The target is the ribonuclease P protein component from the Microgenomates group.

Target sequence: MILSSSYRLKTSKRIEEVKANGSFIQNPNFGVCIVKRGDNDNSKFAFVVSTKISKGAVHRNRINRSLHEGVRRSMYKVPKGYDFVFLAKRVLDKKSTEEIIRDVESFFAGLKL

Starting antibody Fv, numbered sequentially along each chain (H: marks heavy, L: marks light, and target residues have no prefix): VH: QVQLQESGPGLVKPSETLSLTCTVSGFSVDDYQNHWVRQAPGKGLEWLGVILDGGSAAYNTPFTSRLTISVDTSKNQFSLKLSSVTAADTAVYYCARTEEYDIAHWGQGTLVTVSS VL: EIVLTQSPDFQSVTPKEKVTITCRASQSVGKNLHWYQQKPDQSPKLLIKHASELVSGIPSRFSGSGSGTDFTLTINSLEAEDAATYYCQQNKRSIQTFGQGTKLEIK

Co-folded model of the target and the binder:
């Protein structure tokens, strides 16, 4: 399930700003750039799944949906007022939807902002 | 054995594009994070950018409009293109790879001179 | 941008002395601060990662400390081969930076 538009970063400009200025946290599955906006609005998310990970659009779309669903299930743990950009890594092409969802849940479970 | 080797022209004319290739061995270029770092003569290290093991890149702020880092997996190479060069771009250019997330393996460096 | 400012820029040192180099970050980098050694005409070499973790193969006379914004590289008993330029580097952000360098020369 894809996140509703109120939880999505909407412009390439903003995504690039978060990548450039954000704190960068990595694990074997993805990197995450995080910026505190300083407001009380919803945290917002973007997911970068490059063709370098998989040339098949179906596979990239599955990875993207799995990342969205992982965030959706973790939303109750996410503080408000942050922008997140997830940078998918190659290993995700070899993982099932459920494995990717668990990887995202694990990330938020260990996250300390 | 992990090895990185820079190659490309040592002399580039002003306003042209500097193009360098890093040929790697002992690992797959797709499996690690690969960096470019430069050092002007007599000066310190300047980080240029990285290409991550998912294809995303990050560039140092002064270079965002001029710099491209790319990967050629079939040749086990990654590359740098820096457009619109001036004499200020004269430097030794290093390619490098992380160990986990820290830059640990470096090429020998190649001097690029920007001159008429 | 996170600016790293090293001190001193240059130091002439005698073998067997204790040498201290500092690095100050313009914003907190936590433990995401690393130290490199570069000898003349050589590539940089990673010495210390995560502020204080000595890299395998690096002599135990090297140590690092600090967290947040203030960091120190220490060489407890300087040897002649330690004449080099030392750089701190942060990877707290995806855009990474180096300090301006500290050059150590032997008297």
């Amino acid at each position: 399930m894809i996140l509703s538009s109120s939880y999505r970063l909407k412009t390439s400009k903003r995504i690039e700003e978060v990548k450039a200025n954000g704190s960068f946290i990595q694990n074997p599955n993805f990197g995450v750039c995080i910026v505190k906006r300083g407001d009380n609005d919803n945290s917002k998310f973007a997911f970068v799944v490059s063709t370098k990970i998989s040339k098949g659009a179906v596979h990239r779309n599955r990875i993207n949906r799995s990342l969205h669903e992982g965030v959706r299930r973790s939303m109750y743990k996410v503080p408000k007022g942050y922008d997140f950009v997830f940078l998918a890594k190659r290993v995700l092409d070899k993982k099932s939807t459920e494995e990717i969802i668990r990887d995202v849940e694990s990330f938020f479970a260990g996250l300390k902002l | 054995q992990v090895q990185l080797q820079e190659s490309g022209p040592g002399l580039v004319k002003p306003s042209e594009t500097l193009s360098l290739t890093c040929t790697v061995s002992g690992f797959s270029v797709d499996d690690y994070q690969n960096h470019w770092v430069r050092q002007a003569p007599g000066k310190g290290l300047e980080w240029l950018g990285v290409i991550l093991d998912g294809g995303s890149a990050a560039y140092n702020t002064p270079f965002t409009s001029r710099l491209t880092i790319s990967v050629d997996t079939s040749k086990n190479q990654f590359s740098l293109k820096l457009s619109s060069v001036t004499a200020a771009d004269t430097a030794v250019y290093y390619c490098a790879r992380t160990e986990e997330y820290d830059i640990a393996h470096w090429g020998q460096g190649t001097l690029v001179t920007v001159s008429s | 941008e996170i600016v790293l400012t090293q001190s001193p820029d240059f130091q002439s040192v005698t073998p067997k002395e204790k040498v201290t180099i500092t690095c100050r970050a313009s914003q907190s980098v936590g433990k995401n601060l690393h130290w490199y050694q570069q000898k003349p005409d050589q590539s940089p070499k990673l010495l210390i990662k995560h502020a204080s973790e000595l890299v395998s193969g690096i002599p135990s006379r090297f140590s690092g400390s600090g967290s947040g914004t203030d960091f120190t590289l220490t060489i407890n008993s300087l040897e002649a081969e330690d004449a080099a330029t030392y750089y701190c580097q942060q990877n707290k952000r995806s855009i990474q930076t180096f300090g301006q360098g500290t050059k150590l020369e032997i008297k």

Every structure and outcome here is a model's prediction, plausible but untested by experiment.

## Round 1: H:D31G

H:D31, in CDR-H1, only grazes the target's R90. Does H:D31G diminish predicted binding?

Result: Yes, sharply, compared with the starting design. The model can no longer place the antibody reliably. So slight a contact hardly explains the loss, though glycine may loosen the loop and removes a negative charge near the arginine.

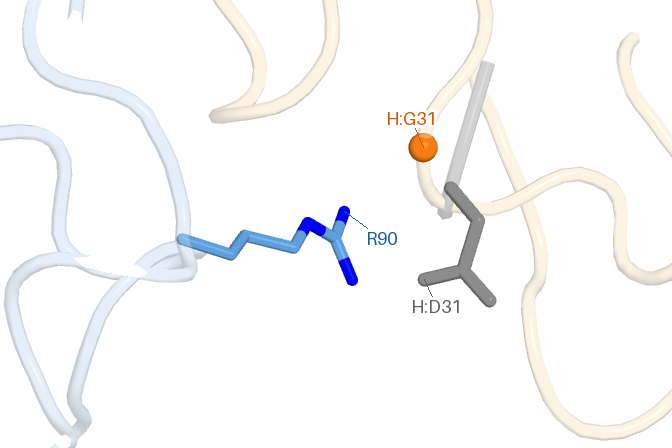
H:D31G beside target R90, with the old side chain in gray, the new in orange and target residues in blue. Here and below, any dashes link polar atoms that lie close in one sampled model; the text counts only contacts that most of the models share.

## Round 2: H:D53W

In CDR-H2, H:D53 rests against target K89 and shares a backbone hydrogen bond with R90. What effect does H:D53W have?

Result: A very unfavourable one, with much weaker predicted binding. No dependable structure of the complex emerges. A bulky, uncharged ring probably suits this basic patch less well than a small acid.

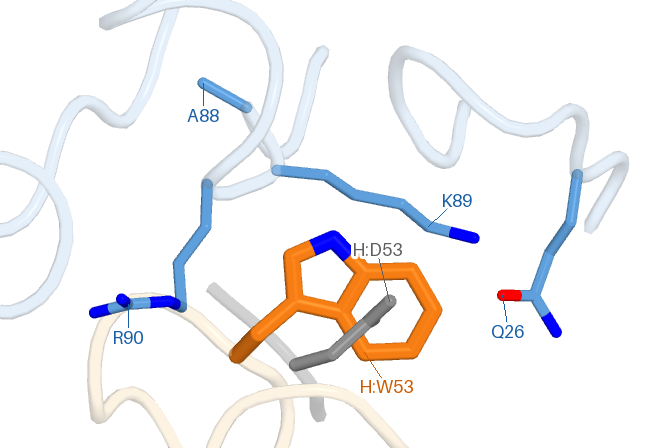
H:D53W laid onto the earlier design's pose, near target Q26, A88, K89 and R90.

## Round 3: H:Y101H

H:Y101, in CDR-H3, lies against Q26 and N27 on a target strand. What verdict does H:Y101H earn?

Result: Unfavourable, as modelled binding drops steeply. The antibody's position becomes uncertain. Histidine's smaller, more polar ring may cover too little of the strand.

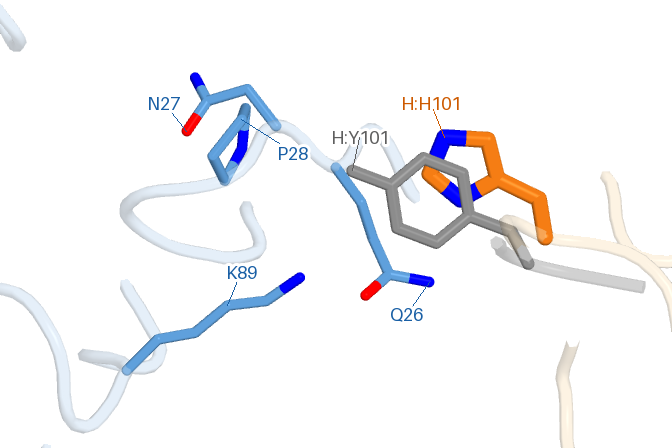
H:Y101H with target Q26, N27, P28 and K89.

## Round 4: H:G54D

H:G54, in CDR-H2, brushes target S50, K52, I53, A88, K89 and R90. Is binding expected to weaken with H:G54D?

Result: Yes, by a wide margin. The model settles on no convincing arrangement. Despite the positive charges nearby, aspartate may be hard to accommodate in such close surroundings.

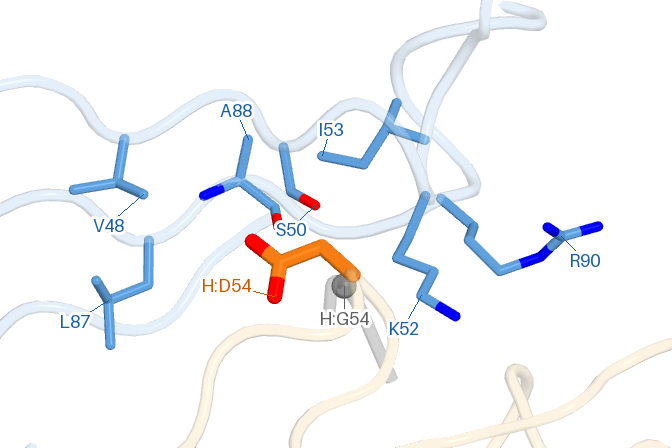
H:G54D laid onto the earlier design's pose, among target S50, K52, I53, A88 and R90.

## Round 5: H:G54A

H:G54A adds just a methyl group to the same glycine, beside target I53 and A88. How does binding respond?

Result: Predicted binding suffers badly. The complex is again uncertain. Since alanine is small and neutral, charge alone cannot be the trouble at this position. Tight space or a backbone shape that favours glycine seems more likely.

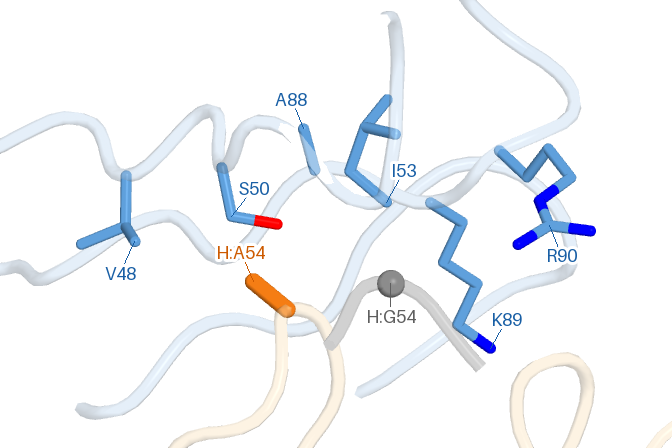
H:G54A with target V48, S50, I53, A88, K89 and R90.

## Round 6: H:L52Y

H:L52, in CDR-H2, nestles against the target's hydrophobic F24 and L87. How would you judge H:L52Y?

Result: Strongly unfavourable, with computed binding far lower. The model cannot dock this variant with any certainty. Tyrosine's long, rigid ring and polar tip may fit poorly where leucine sits.

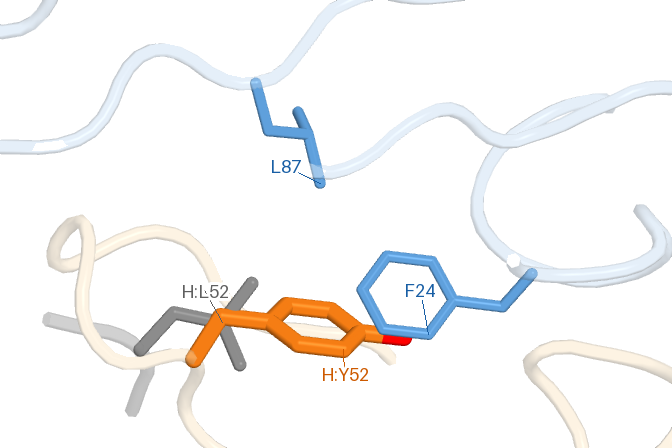
H:L52Y beside target F24 and L87.

## Round 7: L:I95V

L:I95, in CDR-L3, touches A20 on a target helix. Does shortening it with L:I95V reduce binding?

Result: No, predicted binding is about the same. Valine still reaches A20, so the extra carbon appears dispensable, although H:Y101 loses its contact with N27. The starting design remains the best design so far.

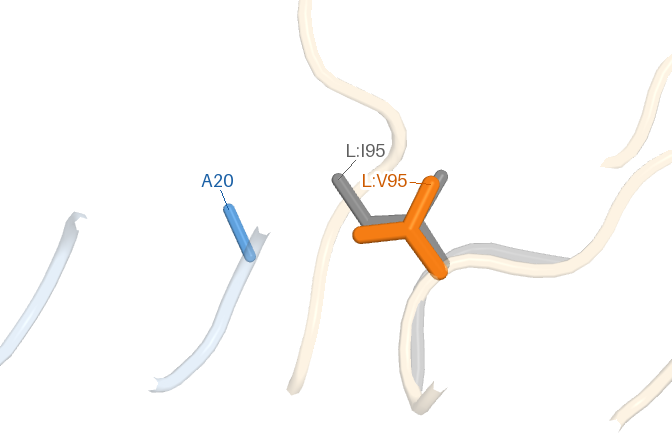
L:I95V next to target A20.

## Round 8: L:S94D

L:S94, in CDR-L3, hydrogen-bonds to the backbone of target K19 and leans on F24. What does L:S94D do to binding?

Result: It does severe harm in the prediction, leaving no trustworthy placement of the antibody. Holding a charged carboxylate against the F24 ring, partly away from water, is probably costly.

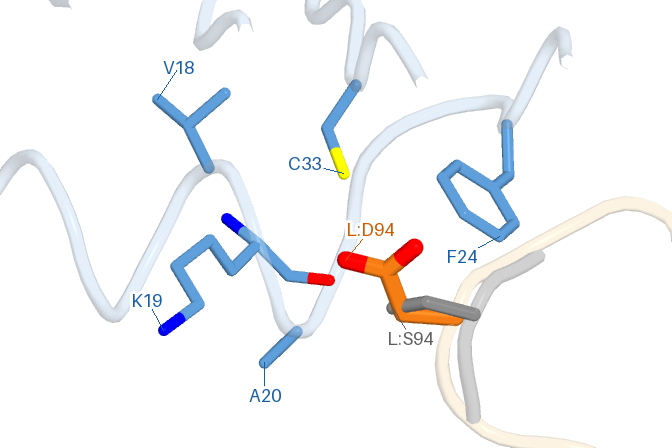
L:S94D laid onto the earlier design's pose, near target K19, A20, F24 and C33.

## Round 9: L:S94L

L:S94L puts a hydrophobic side chain in place of that serine, with its bond to K19 and contact with F24. What is the verdict?

Result: Highly favourable, as predicted binding rises greatly. Leucine fits against target K19, F24 and C33, while the hydrogen bond disappears and H:L52 loses touch with F24. Burying more nonpolar surface apparently outweighs both losses. The mutation is carried forward in the best design so far.

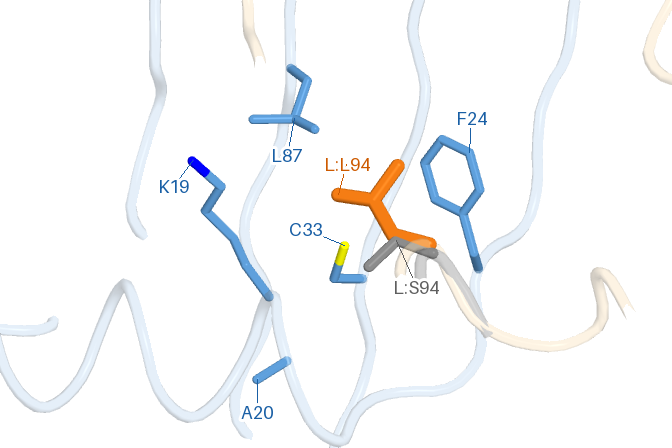
L:S94L among target K19, A20, F24, C33 and L87.

## Round 10: H:D30F, H:S56F and L:L94I

H:D30, in CDR-H1, forms a salt bridge with target R90. H:S56, in CDR-H2, touches L87, and L:L94 meets K19, F24 and C33. Do H:D30F, H:S56F and L:L94I together diminish binding?

Result: Yes, predicted binding falls below that of the best design so far. H:F30 lies against K52 and R90 without the salt bridge, H:F56 reaches K19 and L87, and L:I94 keeps only F24. The lost charge or isoleucine's different branching could be responsible, but this round cannot separate the mutations. None is kept.

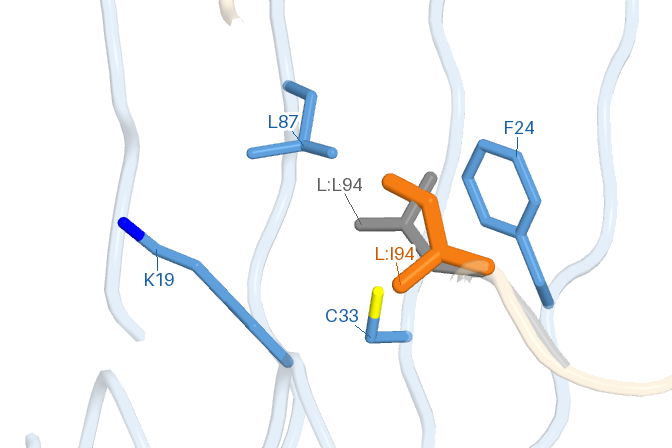
L:L94I with target K19, F24, C33 and L87.

## Round 11: H:G54M

H:G54 still skims target S50, K52, I53 and A88 through R90. How would you describe the effect of H:G54M?

Result: Unfavourable, since modelled binding declines, and glycine stays. Methionine contacts L87 and K89, and its backbone hydrogen-bonds to S50. Elsewhere, H:D30 gains a salt bridge with K52, H:L52 regains F24, H:S56 trades L87 for a hydrogen bond to K19, and L:L94 loses C33. Making room for a side chain may disturb the fit more than the new contacts repay.

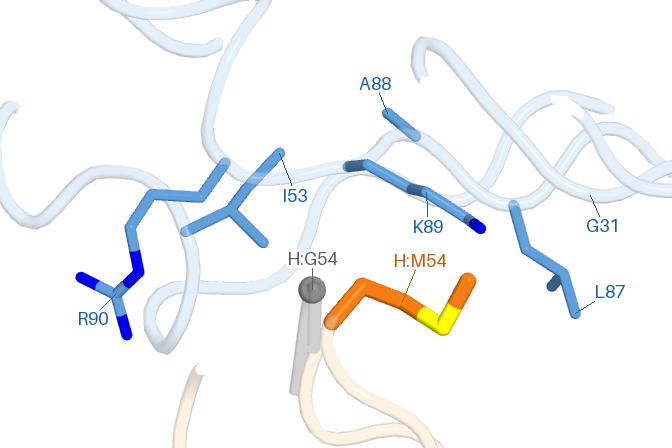
H:G54M near target I53, L87, A88, K89 and R90.

## Round 12: H:Y101W

H:Y101 covers target Q26 and N27. How does the larger ring of H:Y101W rate?

Result: Neutral, with predicted binding essentially flat, so tyrosine stays. Tryptophan keeps those contacts and adds P28. Taken with the histidine variant, this suggests that a large aromatic ring matters and that tyrosine is large enough.

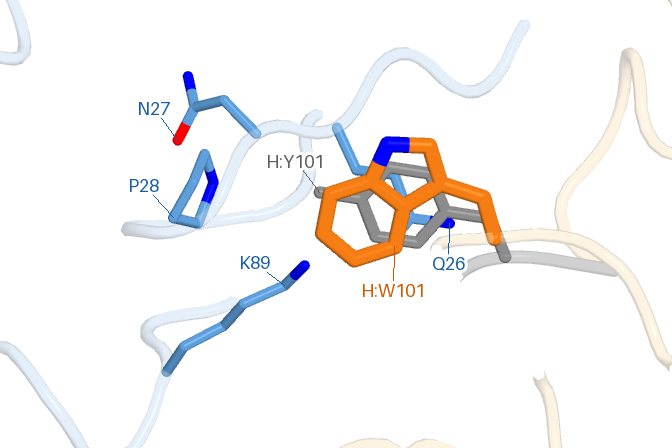
H:Y101W with target Q26, N27, P28 and K89.

## Round 13: H:D53G

In the best design so far, H:D53 sits against target K89. Is binding weakened when H:D53G removes the side chain?

Result: Yes, predicted binding is far weaker. The antibody adopts a different pose, with H:G53 faintly touching target S106 and G110. With both glycine and tryptophan faring poorly, aspartate's size and charge probably help seat this loop.

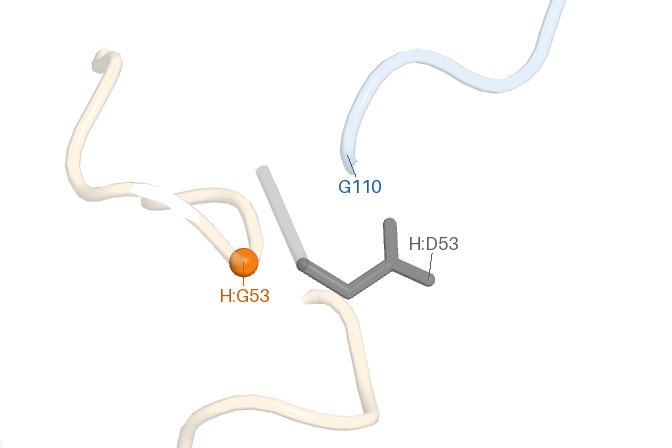
H:D53G near target G110, with the old binder laid onto the new pose.

## Round 14: H:S56T

H:S56 rests on target L87. What is the effect of adding a methyl group through H:S56T?

Result: Computed binding is practically unaltered, and serine is retained. Threonine also touches L87, and its methyl seems to add little.

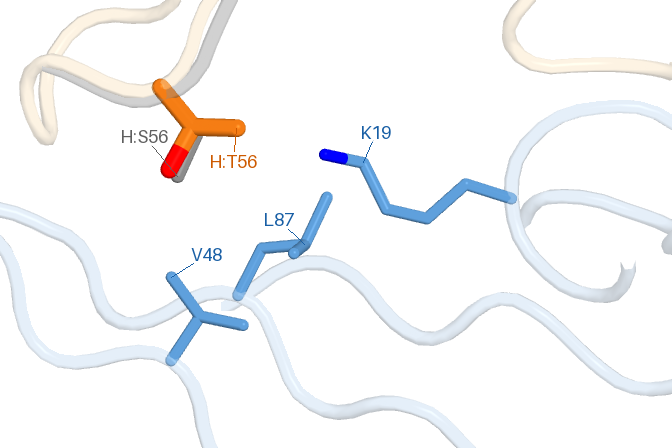
H:S56T with target K19, V48 and L87.

## Round 15: L:R93H

L:R93, in CDR-L3, lies along target N21 and hydrogen-bonds to its backbone. What is your call on L:R93H?

Result: Favourable, as predicted binding goes up, and the mutation joins L:S94L in the best design so far. Histidine settles against G22 instead of N21, and H:D30 loses its salt bridge with R90. These contacts do not readily explain the gain, though shedding a positive charge may help against a target rich in lysine and arginine.

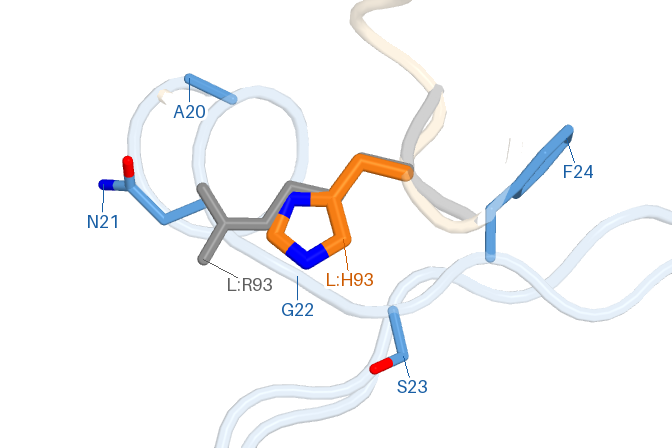
L:R93H beside target A20, N21, G22, S23 and F24.

## Round 16: H:Q33D, H:N34L and H:A57T

In CDR-H1, H:Q33 hydrogen-bonds to target Q26, while H:N34 makes no lasting contact with the target. In CDR-H2, the backbone of H:A57 hydrogen-bonds to K19. Do H:Q33D, H:N34L and H:A57T together diminish binding?

Result: No, predicted binding is enhanced, and all three are kept. H:D33 and H:T57 preserve the existing bonds, and H:L34 still has no consistent target partner. H:L52 regains F24, and H:D53 now bonds to the R90 backbone through its side chain instead of its own backbone. Added negative charge or subtly repositioned loops may help, but no single mutation can take the credit.

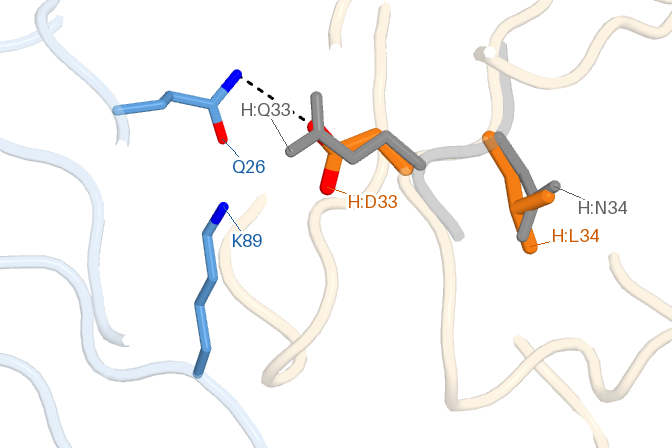
H:Q33D and H:N34L with target Q26 and K89.

## What the target wants

The best design overall comes from round 16. It carries L:S94L, L:R93H, H:Q33D, H:N34L and H:A57T, has a confidently modelled interface, and is predicted to bind far better than the start.

Final sequence: VH: QVQLQESGPGLVKPSETLSLTCTVSGFSVDDYDLHWVRQAPGKGLEWLGVILDGGSTAYNTPFTSRLTISVDTSKNQFSLKLSSVTAADTAVYYCARTEEYDIAHWGQGTLVTVSS VL: EIVLTQSPDFQSVTPKEKVTITCRASQSVGKNLHWYQQKPDQSPKLLIKHASELVSGIPSRFSGSGSGTDFTLTINSLEAEDAATYYCQQNKHLIQTFGQGTKLEIK

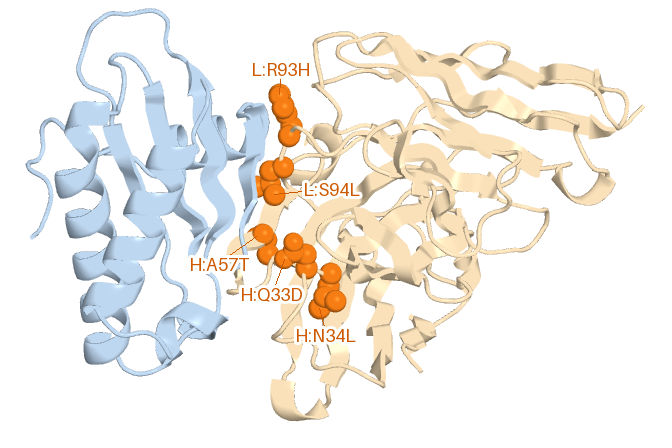
The final complex, with the target in pale blue, the binder in pale orange and side chains that differ from the start as orange spheres.

Around target F24, the predictions favour hydrophobic side chains of a suitable shape. L:L94 is the clearest case, joined by H:L52, while L:K92 pairs its backbone with that of F24. Nearby, histidine is preferred to arginine at L:93, and either isoleucine or valine at L:95 covers A20.

Near K89 and R90, the predictions favour small acidic residues. In the final model, H:D30 and H:D31 both form salt bridges with R90, and H:D53 contacts K89 and the R90 backbone. The adjoining H:54 does best as glycine, while serine or threonine serves at H:56. Along Q26 and N27, the preference is for tyrosine or tryptophan at H:101, with a hydrogen-bonding partner for Q26 retained at H:33.

The predictions argue against aspartate at L:94, tyrosine at H:52, histidine at H:101, adding a side chain at H:54, and giving up the aspartates at H:31 and H:53.